Client: My target is an ACT domain-containing protein from Paracoccaceae: MRDSCVTADESSAPIPISDIARSRADFPAARITFHLELVCQGLGGLAALCEVLDRAGLGLRALRVSEGGRVSCLLQDDPAADLTGLAVRLPQVAVLVSWQTQIAF

The starting binder is this nanobody: EVQLVESGGGLVRAGGSLRLSCAASLRGVSASRPIMGWFRQDPGKEREFVAAIDIGDGSTSYPDSVKGRFTISKDNARNAVYLQMNNLKPEDTAVYYCAVFIFSSSSPGPKRYWGQGTQVTVSS

Folding the sequences together gives this model.
Amino acid sequence: MRDSCVTADESSAPIPISDIARSRADFPAARITFHLELVCQGLGGLAALCEVLDRAGLGLRALRVSEGGRVSCLLQDDPAADLTGLAVRLPQVAVLVSWQTQIAF
Amino acid sequence: EVQLVESGGGLVRAGGSLRLSCAASLRGVSASRPIMGWFRQDPGKEREFVAAIDIGDGSTSYPDSVKGRFTISKDNARNAVYLQMNNLKPEDTAVYYCAVFIFSSSSPGPKRYWGQGTQVTVSS
């Protein structure tokens, strides 16, 4: 059993930066997308989340917001995207529940 | 669990052809749509992507260096893939590895499985 006392920043899933770099190298012609599940607080939190994602330079393919601040988004990878900066900024505005990298041709 | 067996490598003259085979055993794997492919590596160099196929929808991908010369195909019933290599060049000399990429909701990225490799040598 892990610690049940969690905050948004401390409970966020890590962004798999090294795995993404490996996937880019393995499949240079592939379309890489990211399916994210997040939780943010209120409309202000949603606005801050969108700003952070936009700053990272990832393309938005889909965004769904549900009750309780749940956000599901599908992002398009870009080799110029700032994933390191995203890893720093994203926990400040949302809890990353899950990250799934997908590959398509 | 996941086992990969490559075959079909060998020595061939430039301009010749080879067909590589890879049989995959995916026992105990819950992923619905694996990607299978071929990579190659010379000693001291980085591994190079050669071909991939999405087992689910049959879509394929090739780098420019082999496009038009190499064709990947699949056997749906056996989770096997083949690499037909035509008009081979000395630059195609490498150890060729079969790979399987397994996606699951419990992992942020694919699990990667590699075979032991098969040598392809193209003489001038």

Where does it sit?

Consultant: Against a target helix bearing D19, R22, S23 and D26, a strand around Q100 to I103, and loop residues including F27 and F105. Numbering is sequential along each chain, not by antibody convention. All structures and effects here are computed predictions, plausible but unconfirmed by measurement.

Client: Quick check on the opening round, R to G at binder position 112: gain, loss, or wash?

Consultant: A large predicted loss. In CDR3, R112 forms salt bridges with target D19 and D26, hydrogen-bonds to S23 and lies against the like-charged R22. Glycine has no side chain to do this, and the variant cannot be placed reliably.

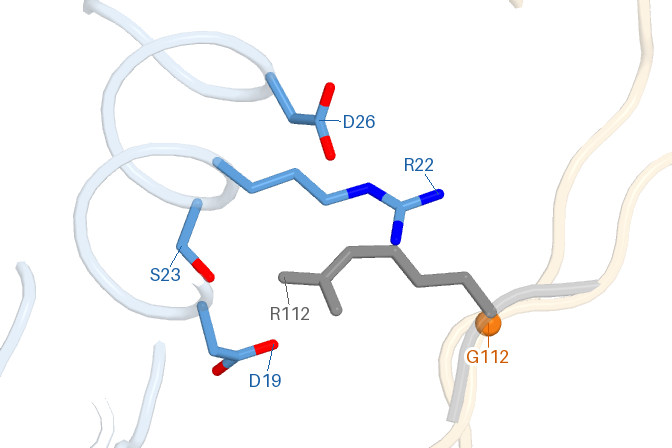
R to G at position 112 on the earlier pose, with old in gray, new in orange, and target D19, R22, S23 and D26 in blue. Here and below, any dashes link polar atoms that lie close in one sampled model; only those that persist from model to model count as bonds in the text.

Client: Is P to A at position 110 predicted to strengthen or weaken binding?

Consultant: Predicted to strengthen it, so this becomes the baseline. Proline only grazes target D19 and S23, whereas alanine makes a backbone hydrogen bond to D19, plausibly through the amide hydrogen proline lacks. Binder S105 also meets target Q100, although backbone bonds to Q100 and T101 disappear.

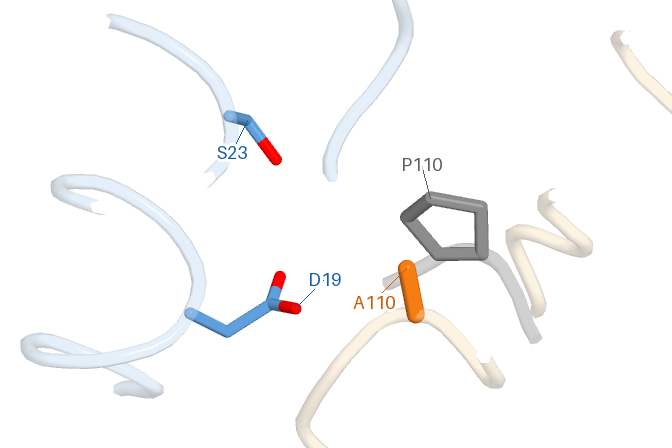
P to A at position 110, with target D19 and S23.

Client: Say what these do together: D to I at position 54, S to E at 104, G to R at 109 and R to Y at 112.

Consultant: They greatly loosen the modelled interaction, leaving no dependable pose. Losing the R112 salt bridges may be enough, but no substitution is isolated.

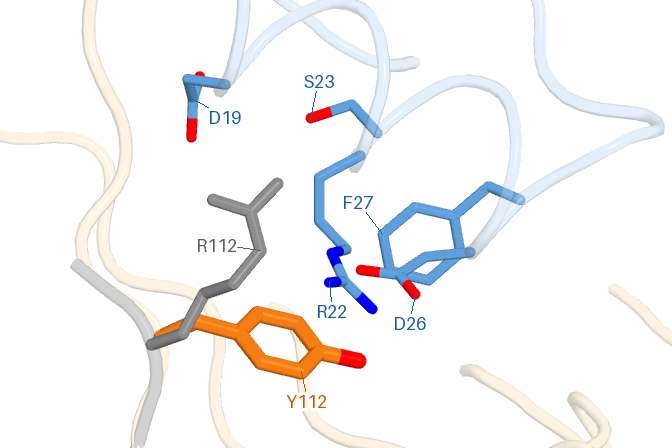
R to Y at position 112 on the earlier pose, with target D19, R22, S23, D26 and F27.

Client: Is complex formation favoured or disfavoured by I to F at position 53, D to N at 54, S to R at 61 and S to E at 105?

Consultant: Strongly disfavoured, in the prediction. In the baseline, CDR2 residues D54 and S61 rest against target F105, and binder S105 against target Q100. The variant's placement is uncertain, and blame cannot be apportioned.

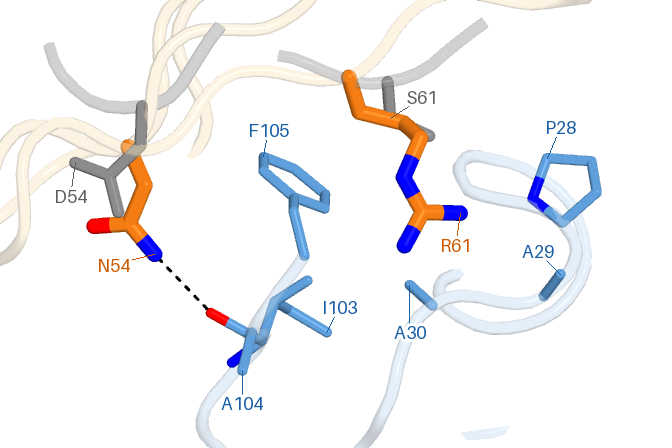
S to R at position 61 and D to N at 54, with target P28, A29, I103 and F105.

Client: Can you tell me whether S to T at position 104 damages the interface?

Consultant: Yes, predicted binding suffers. S104 in CDR3 only brushes target W99 and Q100, and the variant has no trustworthy pose, so contacts don't explain it.

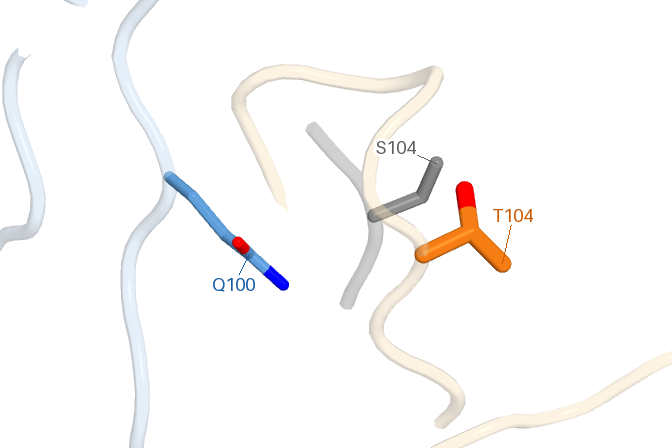
S to T at position 104, with target Q100.

Client: S to P at position 61: gain, loss, or wash?

Consultant: A predicted loss. Proline keeps the contact with target F105, but binder F49 loses target P28 and binder A52 loses F27. Its rigid ring may disturb the neighbouring surface.

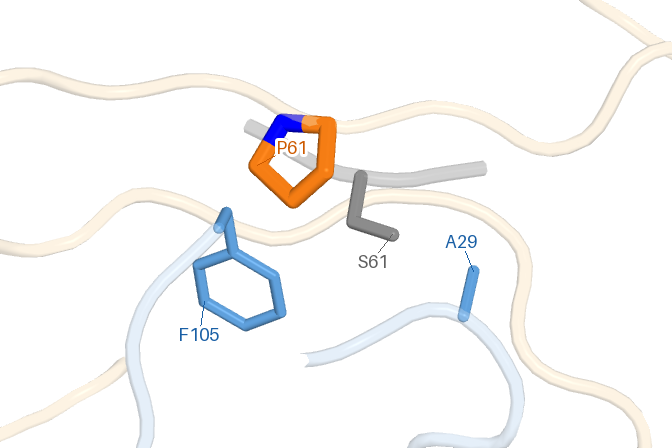
S to P at position 61, with target A29 and F105.

Client: Should S to Q at position 105 strengthen or weaken binding?

Consultant: It is predicted to weaken it. This CDR3 serine sits against target Q100, while glutamine merely skims H35, S98 and Q100. The shorter side chain seems to fit better.

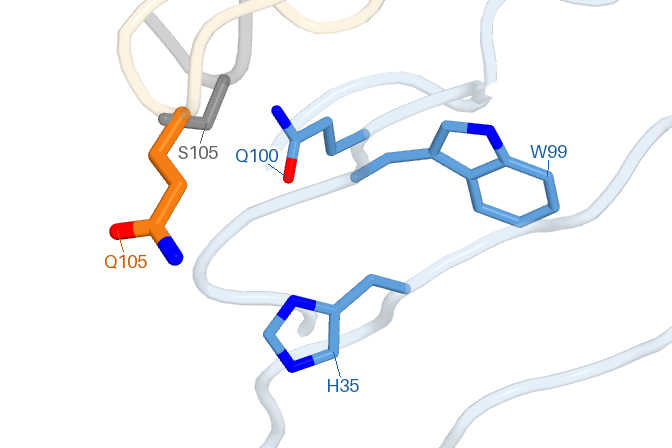
S to Q at position 105, with target H35, W99 and Q100.

Client: Say what R to Q at position 33 does.

Consultant: It tightens the computed interaction and joins the baseline. Neither residue at this CDR1 position contacts the target steadily, and framework F39 loses target F27, so the contacts leave the gain unexplained.

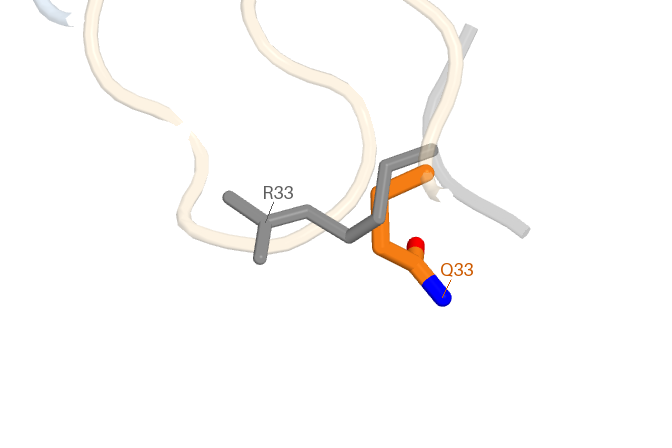
R to Q at position 33, with no target residue close enough to draw.

Client: Is the complex favoured or disfavoured by S to G at position 32, P to I at 34, D to N at 54 and S to T at 104?

Consultant: Strongly favoured in the model, and all four carry forward. Binder Q33 now lies against target I103 and hydrogen-bonds to its backbone. The substituted residues show little new: G32 grazes target Q100, I34 has no steady contact, N54 keeps target F105, and T104 stays peripheral. Adding glycine and removing proline may let CDR1 settle differently, but the credit belongs to the set.

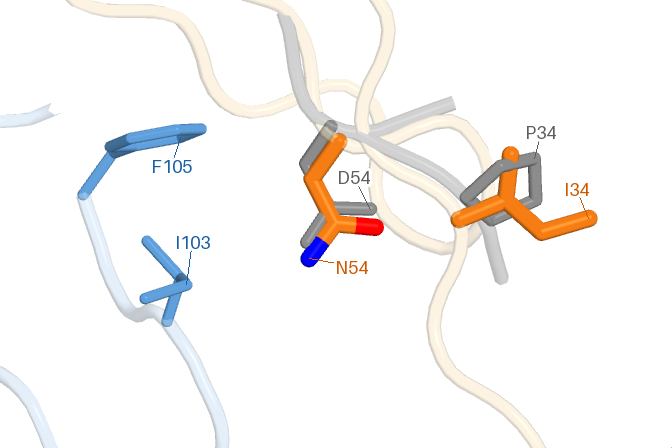
D to N at position 54 and P to I at 34, with target I103 and F105.

Client: Does T to S at position 104 damage the interface?

Consultant: No, binding is expected to hold, and the baseline keeps threonine. Both residues just brush target W99 and Q100. Threonine therefore seems unnecessary for the previous round's gain, and its earlier penalty appears to depend on context.

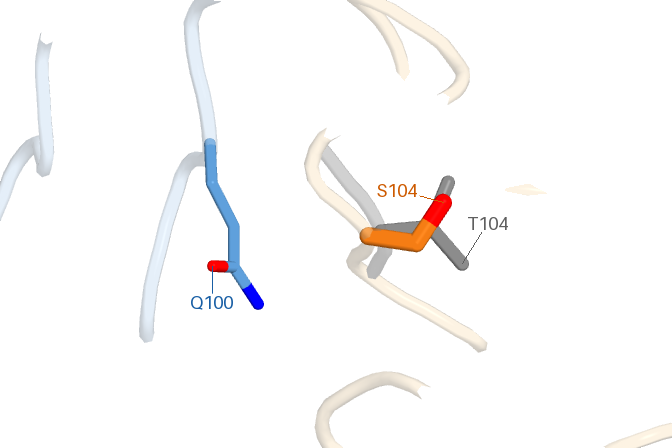
T to S at position 104, with target Q100.

Client: Quick check on A to D at position 110: gain, loss, or wash?

Consultant: A predicted loss. The backbone bond to target D19 survives, but aspartate puts a negative charge beside that acidic residue, probably causing repulsion.

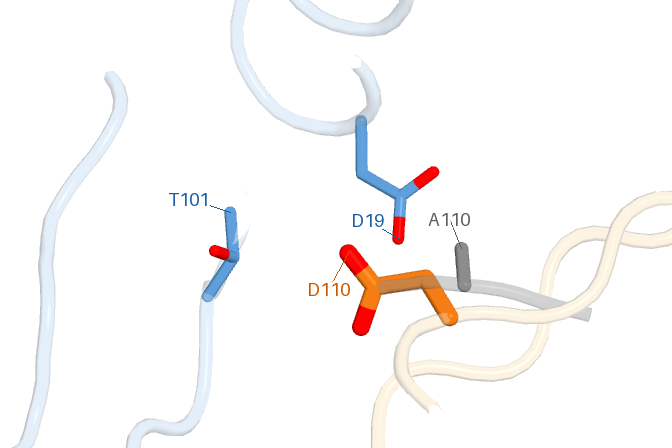
A to D at position 110, with target D19 and T101.

Client: Do I to V at position 35, S to V at 59, F to L at 101 and R to Q at 112 strengthen or weaken binding?

Consultant: They are predicted to weaken it sharply, with no reliable pose. Binder I35 normally nestles against target F27, I103 and F105, and binder F101 against D26 and F27. Shrinking both while removing the charge at 112 could hurt in several ways that this round cannot separate.

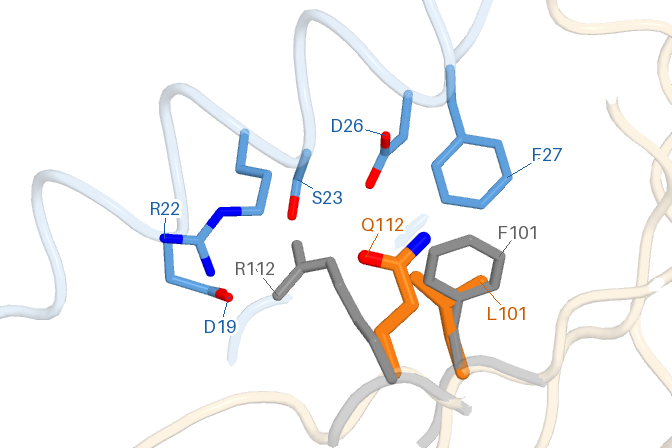
R to Q at position 112 and F to L at 101 on the earlier pose, with target D19, R22, S23, D26 and F27.

Client: Say what R to V at position 112 does.

Consultant: It greatly loosens the predicted interaction. The binder adopts another pose, with valine faintly touching target V6, T7 and D9. A short hydrophobic side chain apparently cannot replace the charged link to D19 and D26.

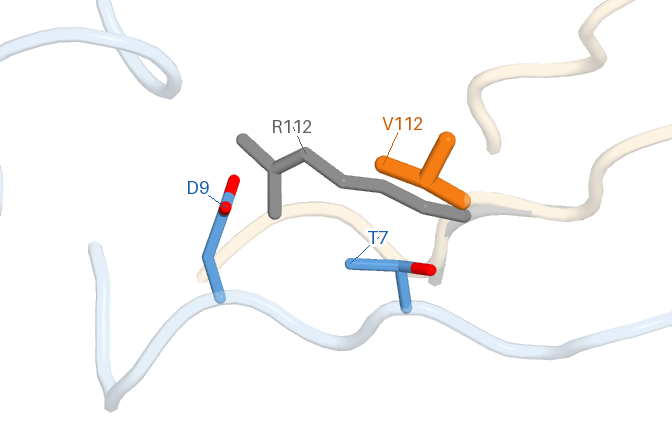
R to V at position 112, with the old binder laid onto the new pose near target T7 and D9.

Client: Is complex formation favoured or disfavoured by Q to Y at position 33?

Consultant: Strongly disfavoured, as modelled. Tyrosine leans on target Q100 and Q102 but gives up glutamine's contact and hydrogen bond with I103, while binder F101 loses target D26. A new bond from binder N54 to the I103 backbone apparently cannot compensate.

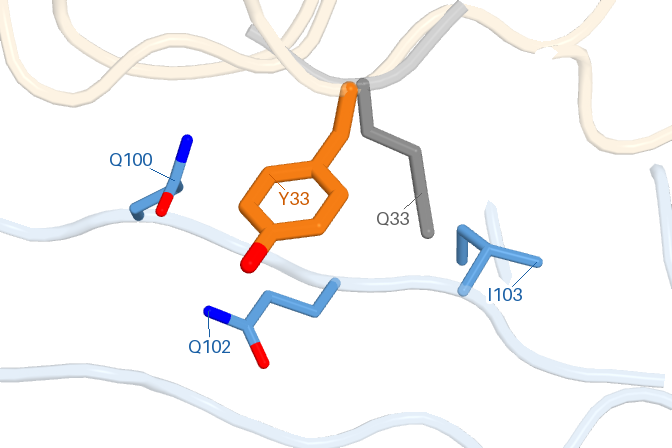
Q to Y at position 33, with target Q100, Q102 and I103.

Client: Does Q to Y at position 33 damage the interface alongside I to V at 102, T to S at 104 and A to P at 110?

Consultant: Yes, predicted binding suffers, though less than with tyrosine alone. Here Y33 does bond to the backbone of target I103. However, P110 forfeits the bond to target D19, and binder F103 its backbone bond to Q100. These losses may outweigh new bonds from binder S107 and P108 to the target strand.

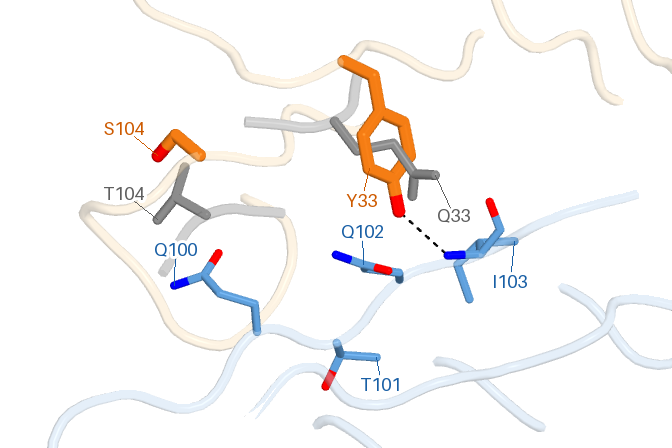
Q to Y at position 33 and T to S at 104, with target Q100 through I103.

Client: G to Y at position 109: gain, loss, or wash?

Consultant: A predicted gain, and the new baseline. Glycine hardly reaches target P16 and D19, whereas tyrosine lies against P14, P16 and D19. Aromatic rings pair well with prolines, which probably helps.

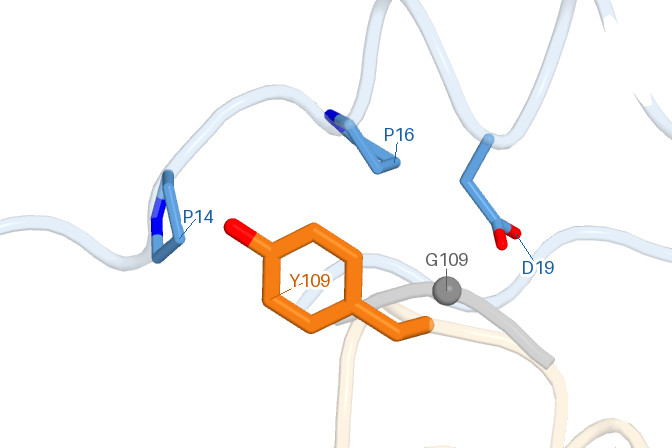
G to Y at position 109, with target P14, P16 and D19.

Client: Does Y to P at position 109 strengthen or weaken binding?

Consultant: It is predicted to weaken it. Proline retains only target D19, binder P108 loses target P14, and R112 loses its bond to the D19 backbone. That supports a role for the larger ring.

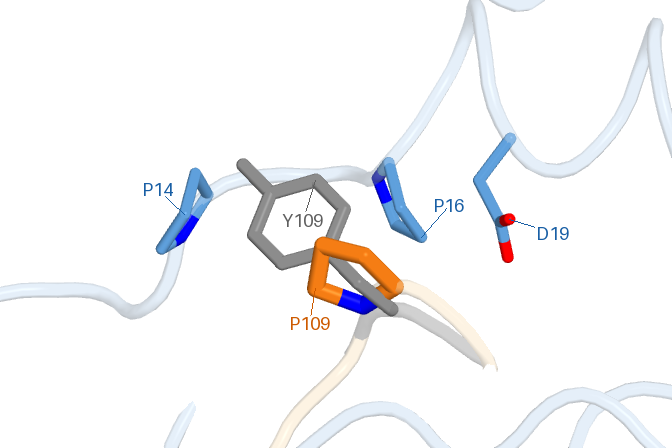
Y to P at position 109, with target P14, P16 and D19.

Client: Which design comes out best?

Consultant: The baseline carrying G32, Q33, I34, N54, T104, Y109 and A110, confidently modelled and predicted to bind far better than the start: EVQLVESGGGLVRAGGSLRLSCAASLRGVSAGQIIMGWFRQDPGKEREFVAAINIGDGSTSYPDSVKGRFTISKDNARNAVYLQMNNLKPEDTAVYYCAVFIFTSSSPYAKRYWGQGTQVTVSS

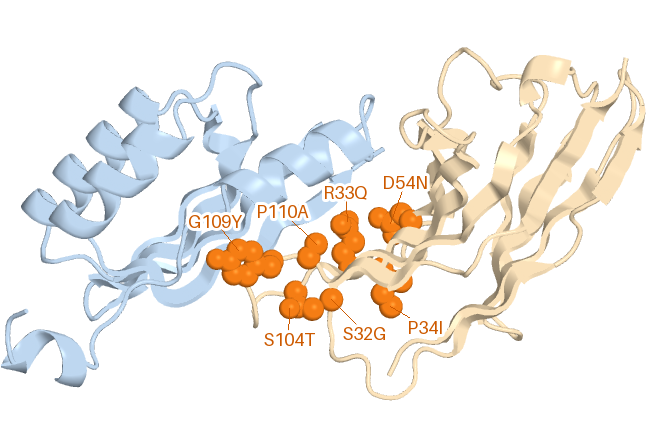
The final complex, with the target pale blue, the binder pale orange and side chains differing from the start as orange spheres.

Client: What does this target want from a binder?

Consultant: The predictions favour arginine at 112, spanning target D19 and D26; every variant replacing it fares far worse. Nearby, they favour an aromatic ring at 109 against target P14 and P16, and a small neutral residue at 110 whose backbone can bond to D19. Glutamine suits 33, where it reaches target I103. Binder I35, F49, A52, F101 and F103 supply a hydrophobic face for target F27, I103 and F105, though none is tested alone. Keep serine at 61 and 105, and avoid tyrosine at 33, aspartate at 110, and proline at 61, 109 or 110.